Designing a minibinder against an HNH endonuclease

The surface we are looking at lies at the C-terminal end of an HNH endonuclease from Clostridiaceae. It is mostly helical, rich in glutamate and aspartate at one end and more hydrophobic at the other, where leucines and a valine lead to a terminal tryptophan. A 65-residue minibinder covers it with two helices.

Here is the target: MYYCEICGKKADIHHIIHRSQGGLDFPLNYKYLCQEHHRGKNGPHKCPEIDLKYKLELQSKLLTLLHKRYYTTQELYSILNITNNSLKRLTKKMKLYKEGYQKDDIIFCLMGDYFYTYEMLEDLKLEHLVLKLSW

And here is the starting binder: MSRAAKRRELQRRLAIVEELLRRYRARIARQAGQKISRRYRRQLAALIQLIIAAIRFLKRAIRRV

At the outset, binder residues Y24, R27 and Y40 face the acidic patch around target E119 and D123. Binder L20 and L47 cover the middle, R13, I16 and V17 gather around target L133, and binder L50, A53, A54 and F57 surround target W135.

Every structure here is computed, as is every verdict on binding; nothing is measured. In each round a script edits the best design so far, which we will call the parent.

1. We begin with R27A in the binder's first helix and L47Q in its second, and the result is a large predicted loss. In the parent, R27 forms salt bridges with target E119 and D123, while L47 rests against target D123 and E127. The variant cannot be placed reliably on the target. Losing either the charge or the hydrophobic side chain could be responsible.

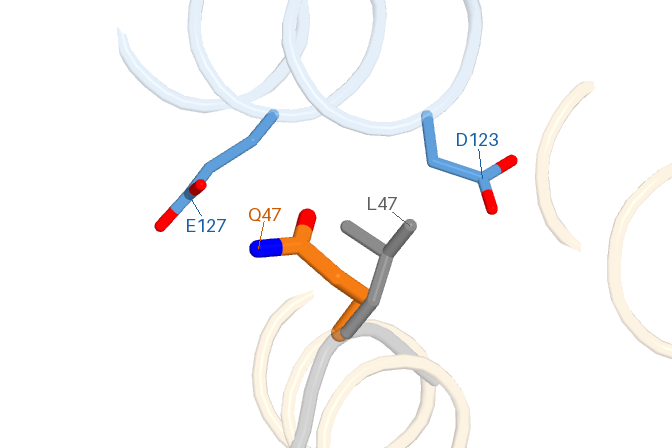
L47Q overlaid on the parent's pose, with the old side chain gray, the new one orange, and target D123 and E127 blue. Throughout, dashed lines are the polar contacts of just the one model drawn; a bond that most other predictions lack is treated as absent in the text.

2. Next come R13I and Y40I, one in each helix, which together score far below the parent. R13 lies against target L133 and hydrogen-bonds to its backbone; Y40 touches target Y114 and M120 and hydrogen-bonds to D123. The new contacts are uncertain, but an isoleucine side chain can supply neither hydrogen bond.

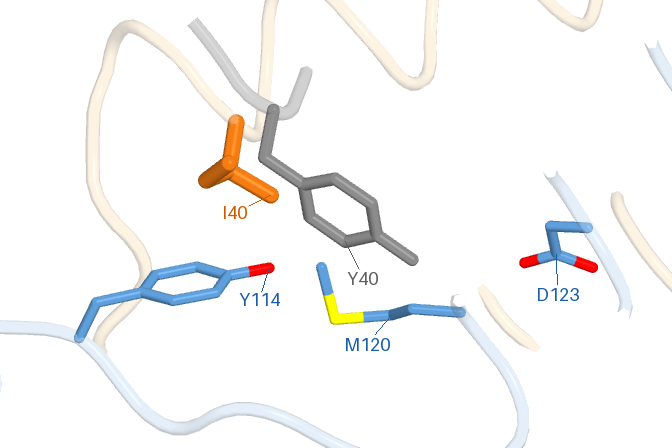
Y40I beside target Y114, M120 and D123.

3. Y40M with A53E, both in the second helix, gives a poorer predicted binder. Methionine lacks the hydroxyl that tyrosine can offer target D123, and glutamate brings a charge to where a small alanine meets target W135. With no dependable model of the new interface, both explanations remain open.

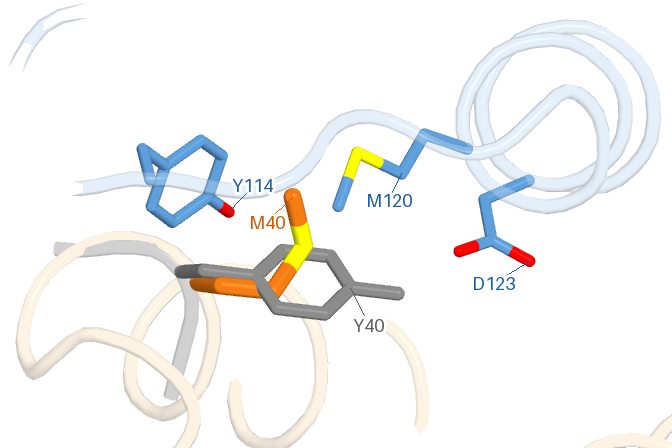
Y40M overlaid on the parent's pose, near target Y114, M120 and D123.

4. L50R, alone in the second helix, is expected to reduce affinity. The leucine nestles among target V130, L131 and W135. We cannot say where the arginine settles, but this hydrophobic cluster probably offers little compensation for taking a charged group out of water.

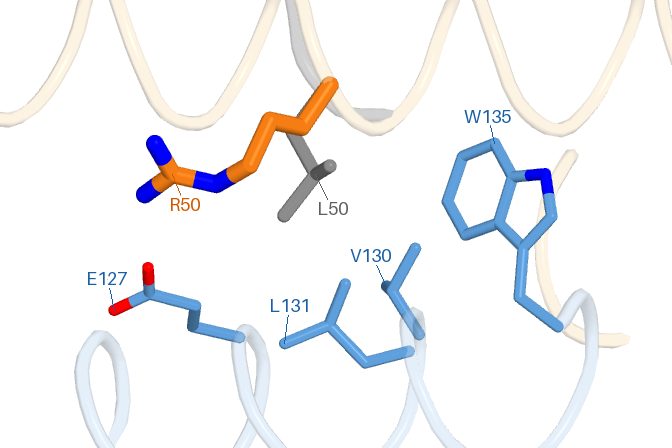
L50R on the parent's pose, with target E127, V130, L131 and W135.

5. Back in the first helix, R27N scores below the parent. Arginine reaches target E119 and D123 with a positive charge, whereas asparagine is short and neutral. Although the variant's placement is unclear, this single edit suggests that charge, reach or both matter here.

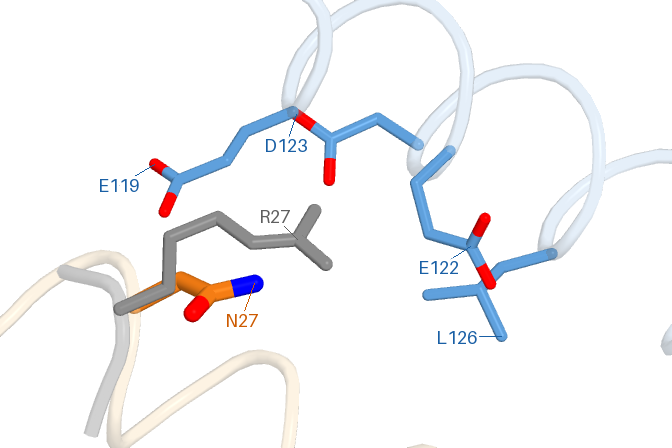
R27N with target E119, E122, D123 and L126.

6. Now we take L20Q in the first helix and F57H in the second, and get a predicted gain. Q20 leans on target L126, as the leucine does. F57 simply lies against target S134 and W135; H57 keeps a ring against W135 and adds hydrogen bonds to that residue and to the S134 backbone. Those bonds plausibly outweigh the loss of binder R27's salt bridge to target E119, though neither edit is tested alone. Both are carried forward.

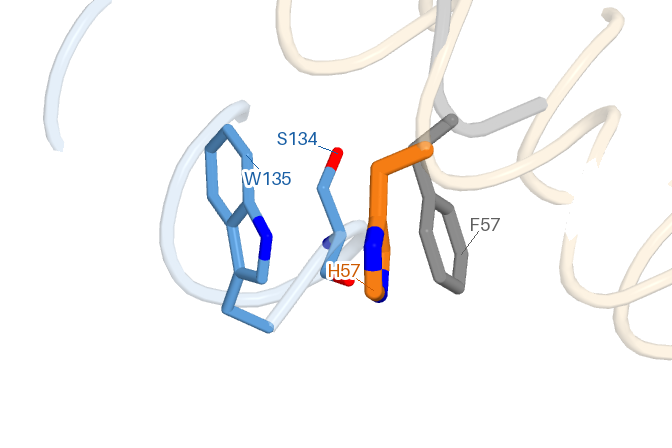
F57H beside target S134 and W135.

7. With R13V in the first helix, the design is expected to be a much weaker binder. Its position on the target is unresolved, but valine is short and cannot donate a side-chain hydrogen bond. With no second edit to share the blame, we can infer that arginine's hold on target L133 and its backbone is important.

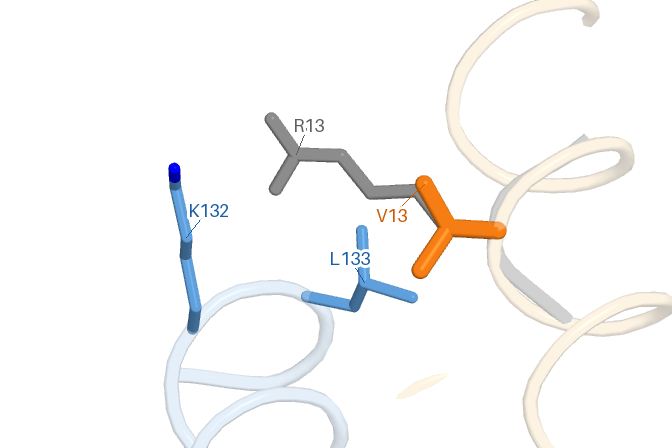
R13V overlaid on the parent's pose, near target K132 and L133.

8. Y40R, in the second helix, is expected to enhance affinity. The tyrosine touches target M120 and hydrogen-bonds to D123. Arginine preserves the M120 contact and forms salt bridges with both E119 and D123, so a long side chain with a positive tip appears to suit this patch. Elsewhere, binder R27 regains its bridge to target E119, while binder Y24 eases away from target L126. This design becomes the parent.

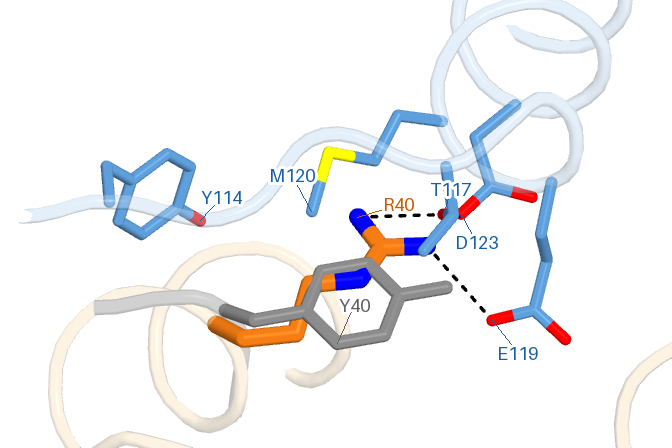
Y40R among target Y114, T117, E119, M120 and D123.

9. Pairing R13E in the first helix with A53F in the second brings a large predicted loss. A glutamate side chain cannot replace arginine as a donor to the target L133 backbone, and phenylalanine may crowd target W135 where alanine fits. These are inferences from the parent, since the variant finds no convincing placement.

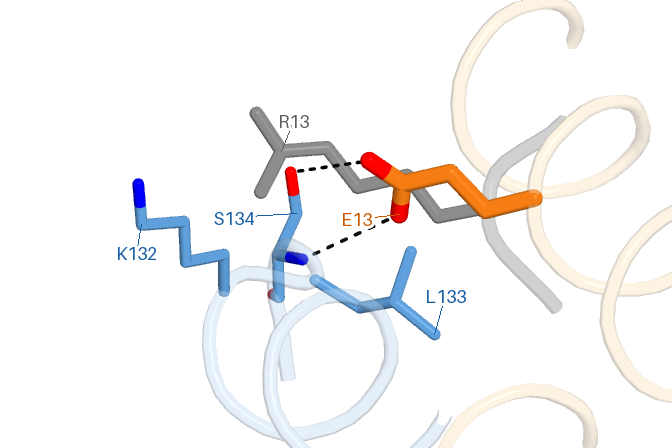
R13E beside target K132, L133 and S134.

10. R27E, together with S37F in the loop between the helices, scores far below the parent. S37 only grazes target Y114, whereas F37 lies against target F108, Y114 and F115, and binder Y24 gains contacts too. But E27 trades arginine's salt bridges for a negative charge near target E119, which also loses its bonds to binder Q31 and R40. Repulsion at the acidic patch probably overwhelms any benefit from the added packing.

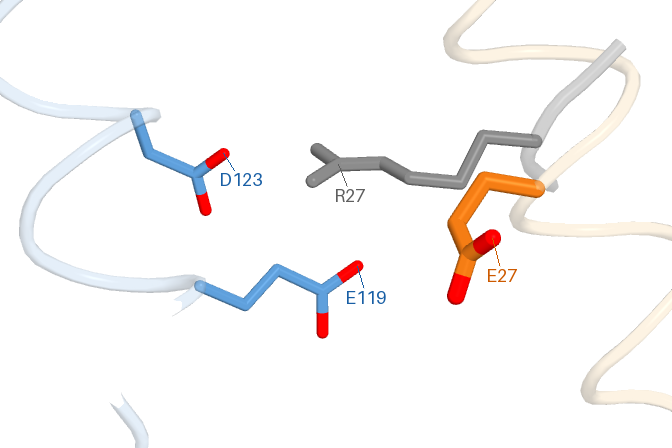
R27E facing target E119 and D123.

11. R39K and L58V, toward opposite ends of the second helix, make a poorer predicted binder. R39 rests on target Y114, which the lysine hardly reaches. V58 still meets target S134, as the leucine does. The thinner Y114 contact could explain the result, but so could valine's lower preference for helices.

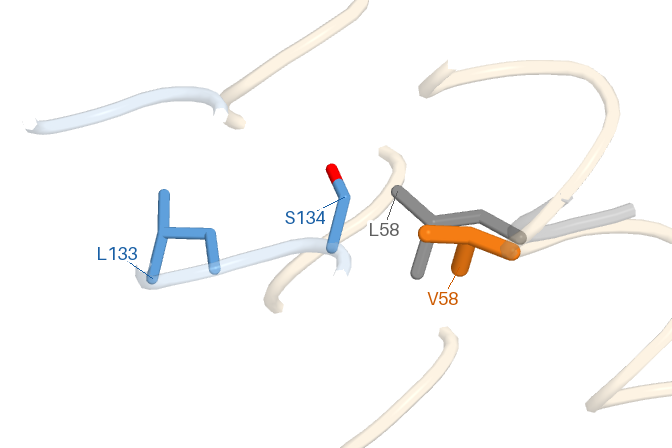
L58V near target L133 and S134.

12. L47Y, midway along the second helix, is expected to reduce affinity sharply. In this parent the leucine fits against target D123, L126 and E127. No trustworthy arrangement emerges for the tyrosine variant; its larger, rigid ring may be too much for the centre of the interface.

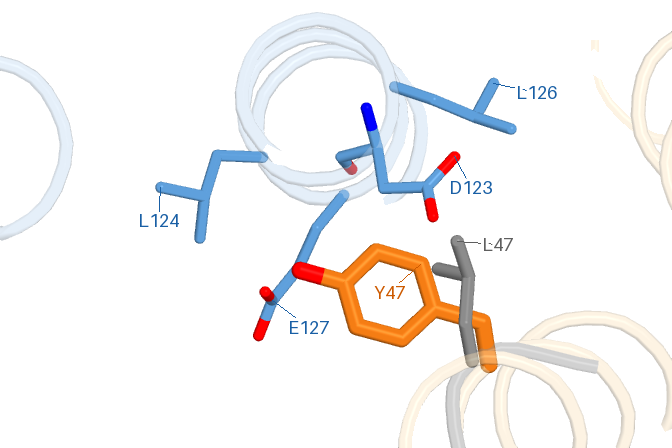
L47Y on the parent's pose, with target D123, L124, L126 and E127.

13. Q31L, in the first helix, scores about level with the parent. Glutamine's hydrogen bond to target E119 disappears, and leucine makes no lasting contact in its place. That bond seems dispensable, perhaps because binder R27 and R40 already engage E119. The parent keeps Q31.

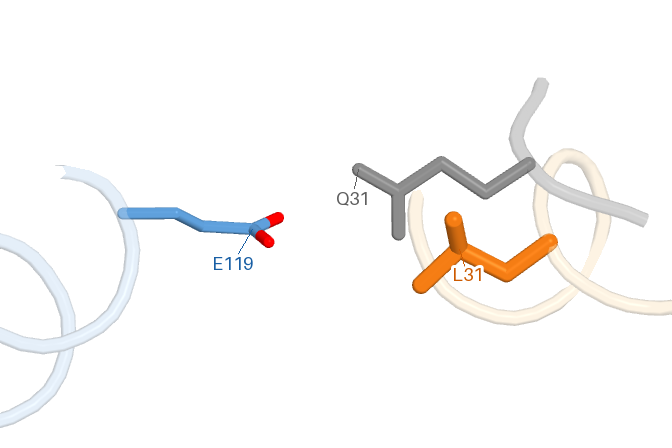
Q31L near target E119.

14. Q43S and L58G, both in the second helix, produce a predicted loss. Position 43 gives up a faint contact with target Y114, and position 58 exchanges packing against target S134 for a mere brush with W135. Binder R13 shifts its hydrogen bond from the target L133 backbone to that of S134, and both it and binder L10 now touch W135. Meanwhile binder I16 leaves target L133, and binder R40 loses its bridge to target E119. Glycine may loosen the helix, though we cannot separate the two edits.

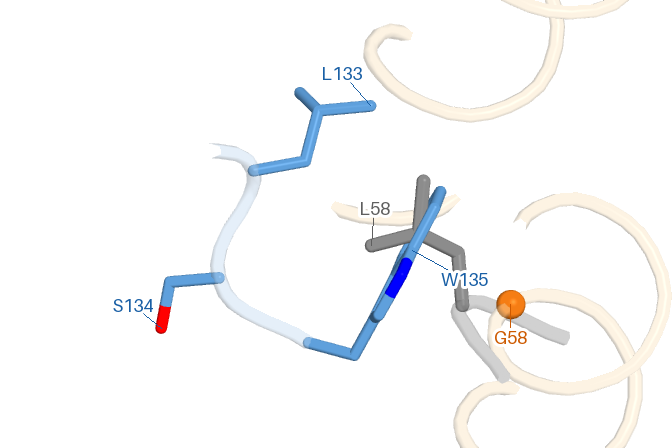
L58G with target L133, S134 and W135.

15. R39K returns, now with A54S in the same helix, and the design is expected to be a far weaker binder. In the parent, R39 meets target Y114 and A54 sits against target W135; the variant's contacts cannot be read with confidence. The drop is larger than in round 11, which hints that a hydroxyl is unwelcome beside the tryptophan, without isolating it.

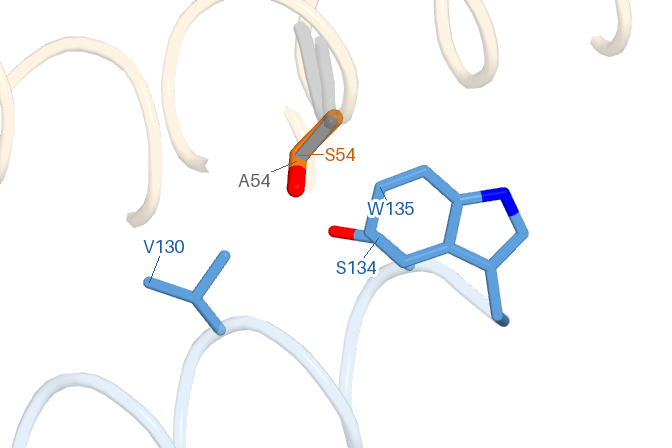
A54S overlaid on the parent's pose, near target V130, S134 and W135.

16. R27Q and A54R, one per helix, score far below the parent. Glutamine cannot form arginine's salt bridges with target E119 and D123, and R54 puts a long, charged side chain where a methyl group meets target W135. Either could be costly, and the modelled complex is too uncertain to tell us which.

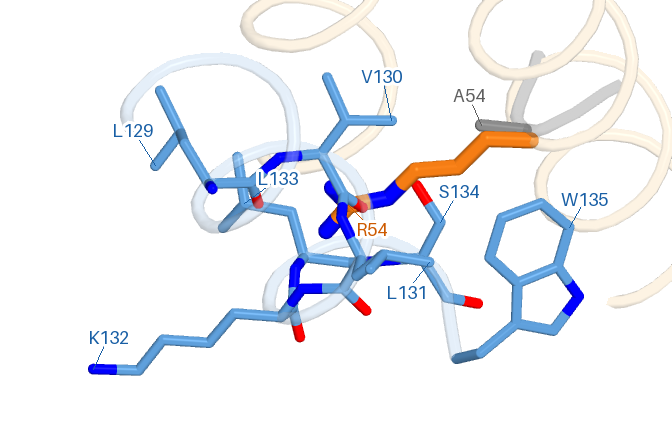
A54R on the parent's pose, with target residues L129 through W135.

17. Y24K in the first helix and I52E in the second yield a better predicted binder. Y24 only skims target D123 and L126, while K24 forms salt bridges with target E119 and D123. Binder R27 swaps its bridge from target D123 to E122, and binder V17 and I51 gain contacts with target V130 and L126, respectively. Position 52 has no consistent target contact before or after, so the lysine is the likelier contributor, although E52 could act indirectly. Both edits are kept.

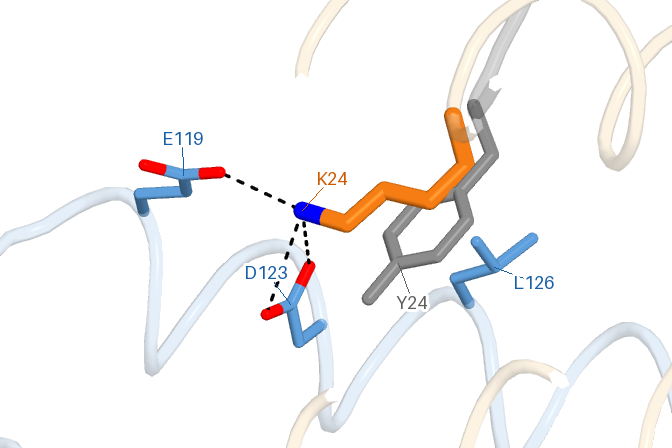
Y24K beside target E119, D123 and L126.

The best design overall comes from round 17. It carries L20Q, Y24K, Y40R, I52E and F57H, scores far above the starting binder, and has a confidently modelled interface.

Its sequence is: MSRAAKRRELQRRLAIVEEQLRRKRARIARQAGQKISRRRRRQLAALIQLIEAAIRHLKRAIRRV

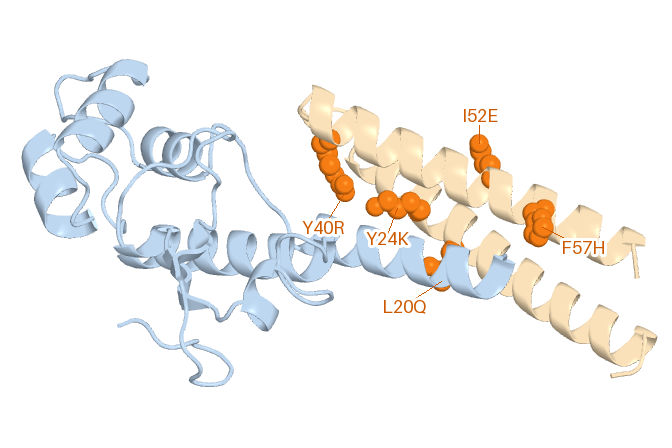
The whole final complex, with the target pale blue, the binder pale orange, and the side chains that differ from the start as orange spheres.

So what does this target want from a binder? At the acidic patch of target E119, E122 and D123, the predictions favor long, positively charged side chains: arginine at binder positions 27 and 40, each supported by a single edit, and probably lysine at 24. Every design with a neutral or acidic residue at 27 scores lower, whereas the hydrogen bond from binder Q31 appears optional.

Through the middle, the predictions favor leucine at binder positions 47 and 50, and argue against tyrosine at the first and arginine at the second. At the target's tail, they favor binder R13 reaching the backbone of target L133, with binder I16 and V17 packed alongside. On the weaker evidence of paired edits, they also favor a small alanine at binder position 54 and a hydrogen-bonding histidine at 57, both against target W135, along with keeping binder R39, A53 and L58. The predicted recipe is to aim positive charge at the acidic patch, satisfy the tail's backbone with hydrogen bonds, and avoid forcing charge or bulk into the close contacts around the tryptophan.